Biochemist: The target is an SCP domain-containing protein from the Terrabacteria group: MLALTNAARAQGQTCGTTTFPAVGALTYNAALEQAAQGHAADMAAKNYFSHTSQDGRDFSARITATGYKWYTIGENIAAGQTTPETVVAGWLKSEGHCRNIMNGSFKELGVGYAANASSSYRTYWVQDFGAR

The starting nanobody, numbered sequentially, is: QVQLQESGGGLVQAGGSLRLSCAASGRTFSINIMGWFRQAPGKEREFVAAVDLYDDSTYNADSVKGRFTISRDNAKNTVSLQMNSLKPEDTAVYYCAAASAFSTRLDRYDYWGQGTQVTVSS

Co-folded model of the target and the binder:
């Protein structure tokens, strides 16, 4: 997901009706990945799809719990897609997700993926964006 | 180039409820986040809650979690803060704010409303 996200950021994108210019590449961050992977796994295991965990935490609380010292963050979630290519393409077609991908305020990315054949969507994908 | 207009402040007894609204106008395509900060007398302005205008992700300060709910209204670029179980400590001027990305820091918000007074009597 990182390489596909950076390929999209390297080109201008139209998110809904707003055109965004190319922005800098994101760098991998292990703490953001810990938060993203934990949330993907939780959604798959507990069969829900939300930015808010069932314990009431929003993603800012999940990211803060890793020790990541941020001044800004964002999150994209998706469910049901079977490949990273389809998930990133789907996000780019969704105005809000596209705006997060093309947001120049973010400098780092962590990604998460989980599958559960017994869950409603079977696959769960997370991008956690941040800057420190 | 974004104007924010708050409404709904007032006086309420402890344990009561109040609903604040904020409408954004102007070049609203430049903002992704709308939210609320508050400033009690003699204290620093502090983050209360925010919502993403495009995916409805919400954020709440720990001090108001479970009591305050932020939501996007049906009206475009309008957000509401439902404040339940109000305490005298919630007395403050509440400011609507907008930004391109979520933060709890004042300096990351480019646009501000004039503020609305909320007073909670004991």
């Amino acid at each position: 997901m990182l390489a596909l996200t950076n390929a999209a950021r390297a080109q201008g994108q139209t998110c809904g009706t707003t055109t965004f210019p190319a922005v800098g590449a994101l760098t991998y961050n292990a703490a953001l990945e810990q938060a993203a992977q934990g949330h993907a796994a939780d959604m798959a295991a507990k069969n829900y799809f939300s930015h808010t965990s069932q314990d009431g935490r929003d993603f800012s609380a999940r990211i803060t719990a890793t020790g990541y010292k941020w001044y800004t963050i964002g999150e994209n979630i998706a469910a049901g897609q079977t490949t990273p290519e389809t998930v990133v393409a789907g996000w780019l077609k969704s105005e809000g997700h596209c705006r997060n991908i093309m947001n120049g305020s973010f400098k780092e990315l962590g990604v998460g993926y989980a599958a559960n054949a017994s869950s409603s969507y079977r696959t769960y994908w997370v991008q956690d964006f941040g800057a420190r | 180039q974004v104007q924010l207009q708050e409404s709904g402040g007032g006086l309420v007894q402890a344990g009561g409820s109040l609903r604040l609204s904020c409408a954004a106008s102007g070049r609203t395509f430049s903002i992704n986040i709308m939210g609320w900060f508050r400033q009690a007398p003699g204290k620093e302005r502090e983050f209360v809650a925010a919502v993403d205008l495009y995916d409805d992700s919400t954020y709440n300060a720990d001090s108001v979690k479970g009591r305050f709910t932020i939501s996007r209204d049906n009206a475009k670029n309008t957000v509401s803060l439902q404040m339940n179980s109000l305490k005298p400590e919630d007395t403050a001027v509440y400011y609507c704010a907008a930004a391109s990305a979520f933060s709890t820091r004042l300096d990351r918000y480019d646009y501000w409303g004039q503020g609305t007074q909320v007073t909670v009597s004991s």

Structural biologist: All structures and binding effects here are a prediction model's plausible guesses, not measurements.

Biochemist: The first binder mutant has F to Y at position 29 and F to I at position 102. F29's backbone hydrogen-bonds to target R99; F102 lies against target W70 and I73. Is binding increased, decreased or unchanged?

Structural biologist: Decreased, as predicted. Y29 adds contact with target T18, but I102 loses W70 and a backbone hydrogen bond with I73. Isoleucine may replace the ring poorly, though neither mutation is isolated.

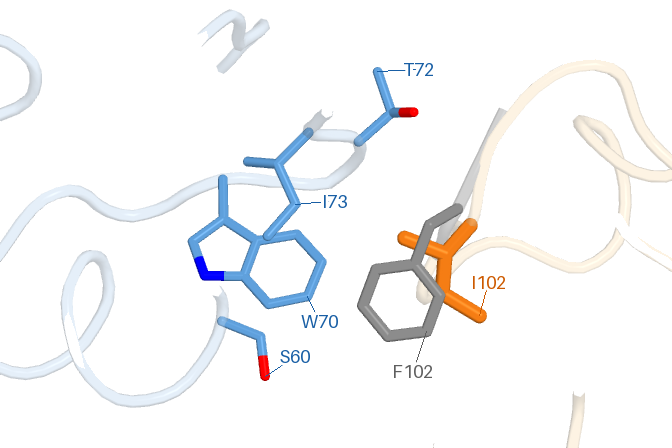
F to I at position 102, old side chain gray and new orange, with target W70, T72 and I73 in blue. In every panel, a dashed line is a polar contact in that particular model; the text counts only contacts that most of the models share.

Biochemist: Binder Y54 rests on target E95, G96 and R99, and binder Y59 on target F59. Does Y to E at position 54 with Y to F at position 59 make a better binder?

Structural biologist: No, a far worse one is predicted, with no reliable placement. Glutamate beside the acidic E95 could be repelled, but that is inference.

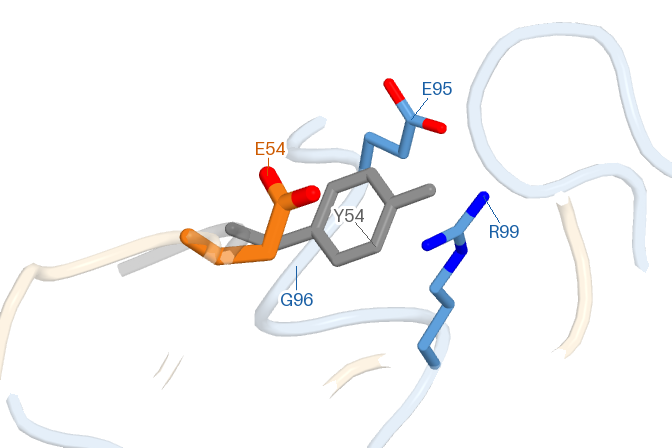
Y to E at position 54, with target E95, G96 and R99.

Biochemist: Y54 also hydrogen-bonds to target R99. Is Y to F at position 54 a gain or a loss?

Structural biologist: A predicted wash. Phenylalanine loses that bond but keeps all three packing partners, so the hydroxyl seems dispensable.

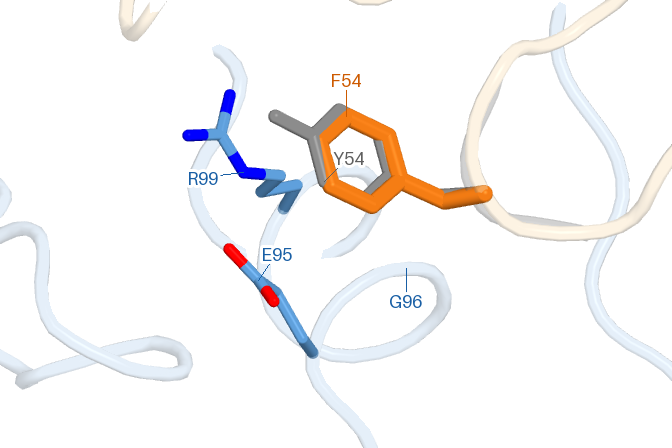
Y to F at position 54, with target E95, G96 and R99.

Biochemist: Take Y to L at position 54, on that same helix, with R to H at position 105, where arginine leans on target Y71. Can this mutant out-bind the start?

Structural biologist: No, it is predicted to fall far short, without a dependable bound arrangement. Losing the ring at 54 may hurt, though histidine could contribute.

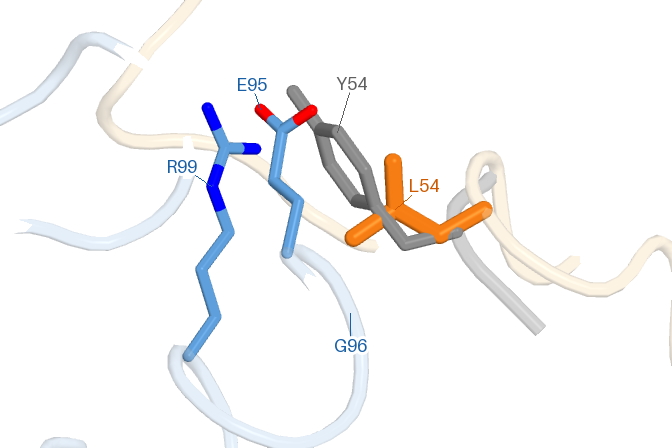
Y to L at position 54, with target E95, G96 and R99.

Biochemist: Is R to L at position 105 alone, at that Y71 contact, an improvement?

Structural biologist: No, predicted binding is neither better nor worse. Leucine still meets target Y71, suggesting that this contact needs no positive charge.

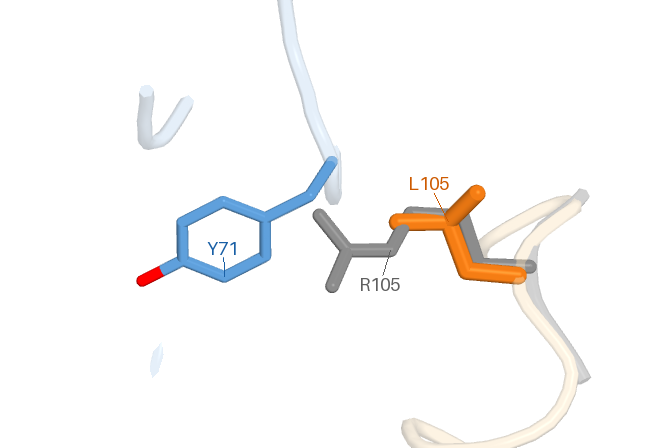
R to L at position 105, with target Y71.

Biochemist: Binder S57, in CDR2, touches and hydrogen-bonds to target H51. Tell me whether S to V at position 57 affects binding.

Structural biologist: It seems to: predicted binding improves, making this the best design so far. Valine gives up the hydrogen bond but contacts both target H51 and F59, whose rings probably suit a nonpolar neighbour. Binder Y54 loses contact with target G96.

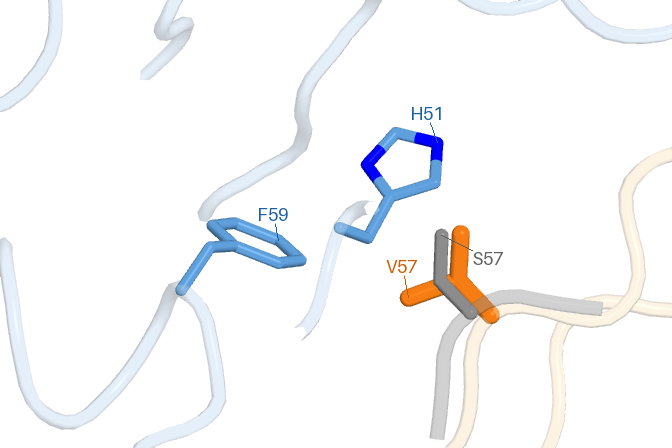
S to V at position 57, with target H51 and F59.

Biochemist: On that design, take T to R at position 58 and S to L at position 100. T58 grazes target D58; S100 hydrogen-bonds to target N103 and S105. How would you classify the effect?

Structural biologist: Predicted binding is about unchanged. R58 remains marginal. L100 keeps the backbone bond to N103 and trades the S105 bond for packing against N103, perhaps an even exchange. Neither mutation is kept.

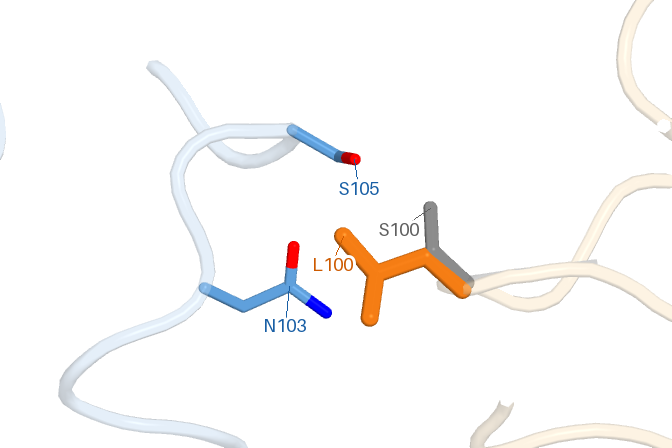
S to L at position 100, with target N103 and S105.

Biochemist: Does Y to W at position 54 with S to A at position 100 make a better binder? The old side chains hydrogen-bond to target R99 and S105, respectively.

Structural biologist: No, it is modelled as much the same. Both bonds go, but W54 still covers target E95 and R99, and A100's backbone holds target N103, which apparently suffices.

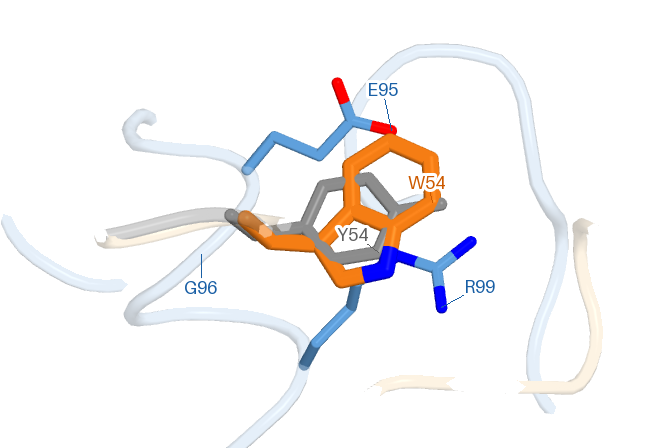
Y to W at position 54, with target E95, G96 and R99.

Biochemist: Binder A101 sits against target F106, while D110 has no stable contact. Is A to P at position 101 with D to K at position 110 a gain or a loss?

Structural biologist: A large predicted loss. Proline adds target T72 and S105 as neighbours, but binder S100 now bonds to target N103 through its side chain instead of its backbone. Proline's rigidity or the charge reversal might distort CDR3.

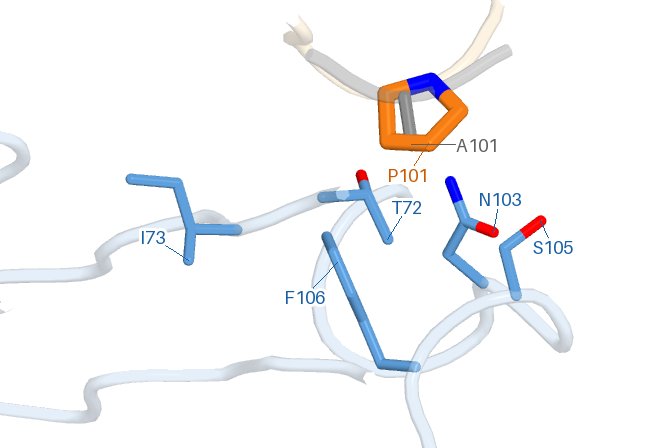
A to P at position 101, with target T72, N103, S105 and F106.

Biochemist: Consider F to D at position 29 and Y to L at position 59, which contact target R99 and F59, respectively. Can this mutant out-bind the best design so far?

Structural biologist: Yes, it is predicted to, and both mutations carry forward. D29 keeps the backbone bond to R99 and may complement its charge. L59 shifts to target S60, while binder F102 exchanges target W70 for F59. Either mutation could be responsible.

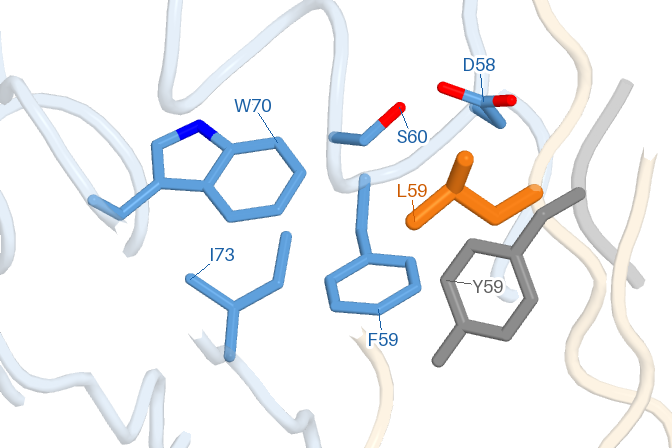
Y to L at position 59, with target F59, S60 and W70.

Biochemist: Is Y to F at position 54 with F to V at position 102 an improvement? Y54 lies on the target's R99 helix, and F102 on target F59 and I73.

Structural biologist: No, a large predicted regression. F54 keeps its packing, but V102 loses F59 and the backbone bond with I73. Since F54 was tolerated earlier, the small valine is the likelier cause.

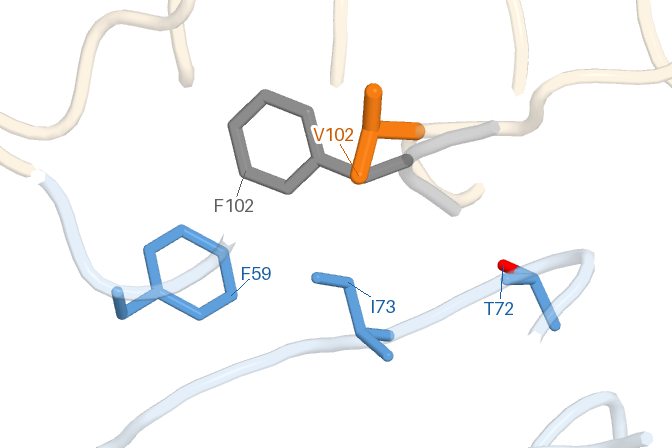
F to V at position 102, with target F59, T72 and I73.

Biochemist: Binder I33 has no lasting target contact. Does I to T at position 33 affect binding?

Structural biologist: It seems to: predicted binding weakens greatly. T33 also lacks a steady partner, and binder R108 gains a hydrogen bond to target S105, so contacts don't explain it. Perhaps isoleucine supports the binding loops from within.

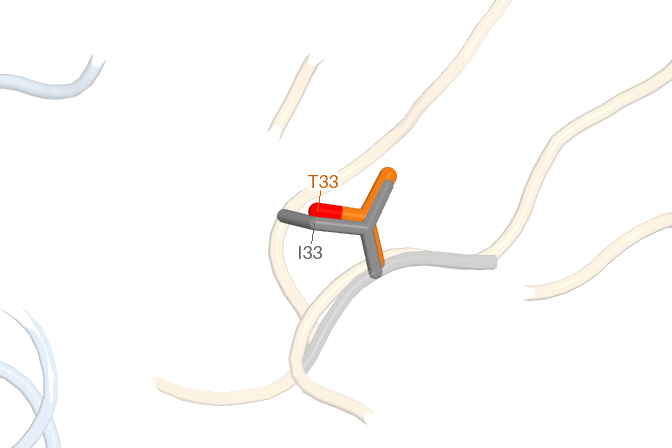
I to T at position 33, with no target residue close enough to draw.

Biochemist: Binder N32 hydrogen-bonds to target R99, and L59 touches target S60. Classify the effect of N to L at position 32 with L to Y at position 59.

Structural biologist: Predicted binding is sharply decreased, and the binder's placement is uncertain. Earlier designs accommodate Y59, so I suspect L32, whose side chain cannot hydrogen-bond.

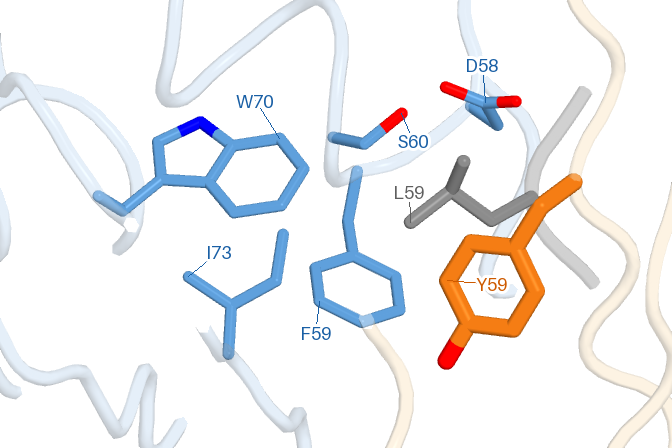
L to Y at position 59, with target D58, F59 and S60.

Biochemist: Binder V57 nestles against target H51 and F59. Does V to I at position 57 make a better binder?

Structural biologist: No, the prediction is about the same, so valine stays. Isoleucine meets the same rings, its extra carbon apparently adding little.

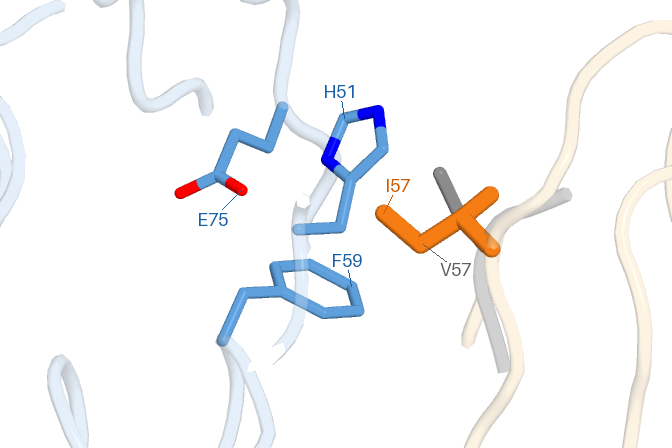
V to I at position 57, with target H51, F59 and E75.

Biochemist: And V to I at position 57 with L to A at position 59, shortening the side chain against target S60: gain or loss?

Structural biologist: A predicted gain, and both are kept. I57 retains its partners, while A59 only brushes the target. Binder F102 gains target S60 and W70, and binder N60's backbone bonds to target D58. Since I57 alone ties, alanine seems decisive here, perhaps by making room for F102.

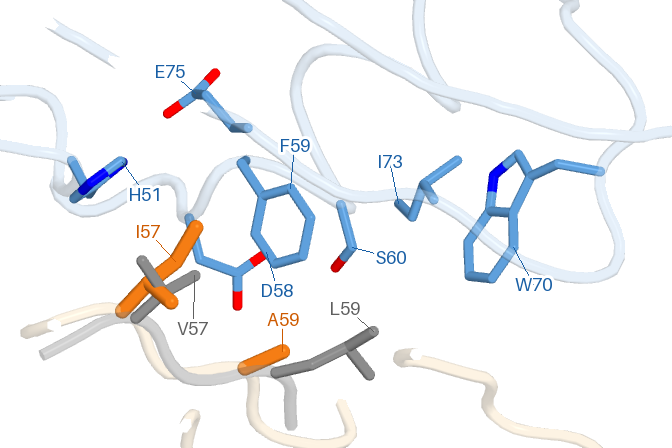
V to I at position 57 and L to A at position 59, with target H51, D58, F59, S60 and W70.

Biochemist: F102 now touches target F59, S60, W70 and I73. Can F to L at position 102 beat the best design so far?

Structural biologist: No, predicted binding falls short. Leucine keeps the backbone bonds to target T72 and I73 but loses S60, probably filling the site less completely.

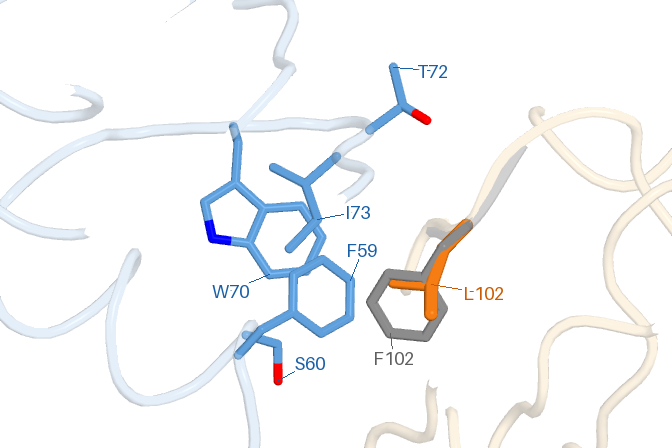
F to L at position 102, with target F59, S60, W70 and I73.

Biochemist: Binder I31's backbone hydrogen-bonds to target R99. Is I to V at position 31 an improvement?

Structural biologist: No, neither better nor worse in the prediction. Valine only skims R99; neighbouring bonds to that arginine may be enough.

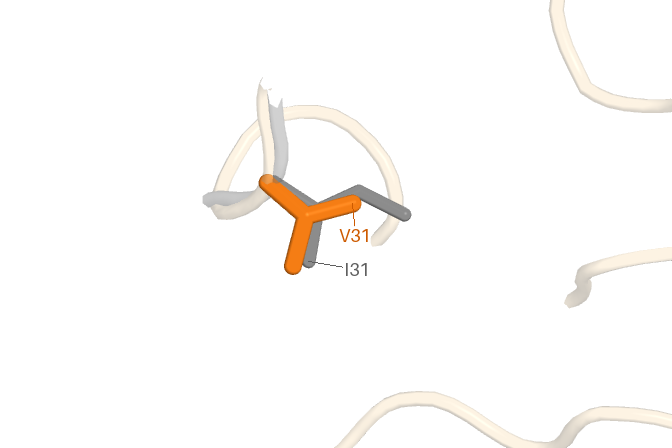
I to V at position 31, with no target residue close enough to draw.

Biochemist: Binder R108 rests against target Y71. Does R to I at position 108 affect binding?

Structural biologist: It isn't predicted to. Isoleucine preserves the contact, again suggesting that packing matters more than charge there.

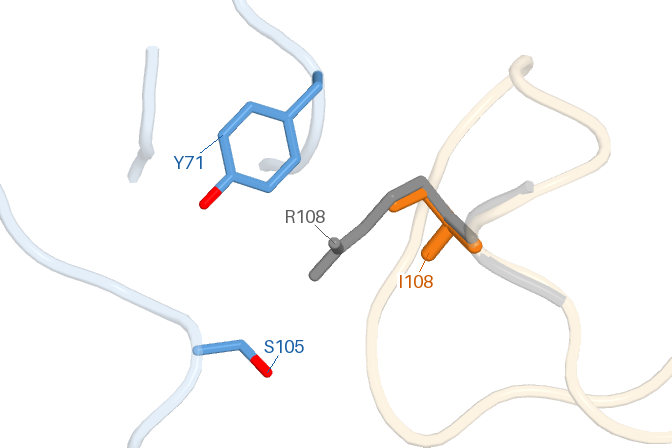
R to I at position 108, with target Y71 and S105.

Biochemist: Which design is best overall?

Structural biologist: The one with F to D at position 29, S to I at position 57 and Y to A at position 59. It has a confidently modelled interface and is predicted to bind far better than the start: QVQLQESGGGLVQAGGSLRLSCAASGRTDSINIMGWFRQAPGKEREFVAAVDLYDDITANADSVKGRFTISRDNAKNTVSLQMNSLKPEDTAVYYCAAASAFSTRLDRYDYWGQGTQVTVSS

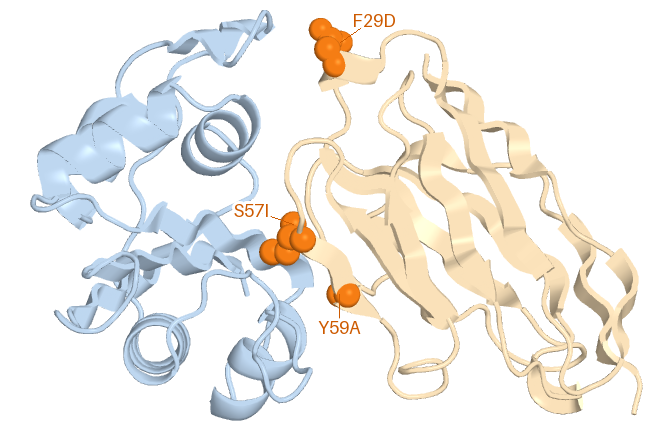
The final complex, target pale blue and binder pale orange, with side chains that differ from the start as orange spheres.

Biochemist: What does this target want from a binder?

Structural biologist: The predictions favor phenylalanine at binder position 102, against target F59, S60, W70 and I73, with its backbone bonded to the target strand. They favor a branched nonpolar residue at 57, against target H51 and F59, alongside a small one at 59. Position 54 seems to want an aromatic ring over target E95 and R99, while binder D29 and N32 hydrogen-bond to that arginine.

Binder positions 31, 58, 100 and 108 tolerate the substitutions tried, and 105 accepts leucine. The predictions argue against shrinking F102 or putting threonine at 33. Less certainly, because those mutations come in pairs, they also disfavor a nonaromatic residue at 54, leucine at 32, and proline at 101 with lysine at 110.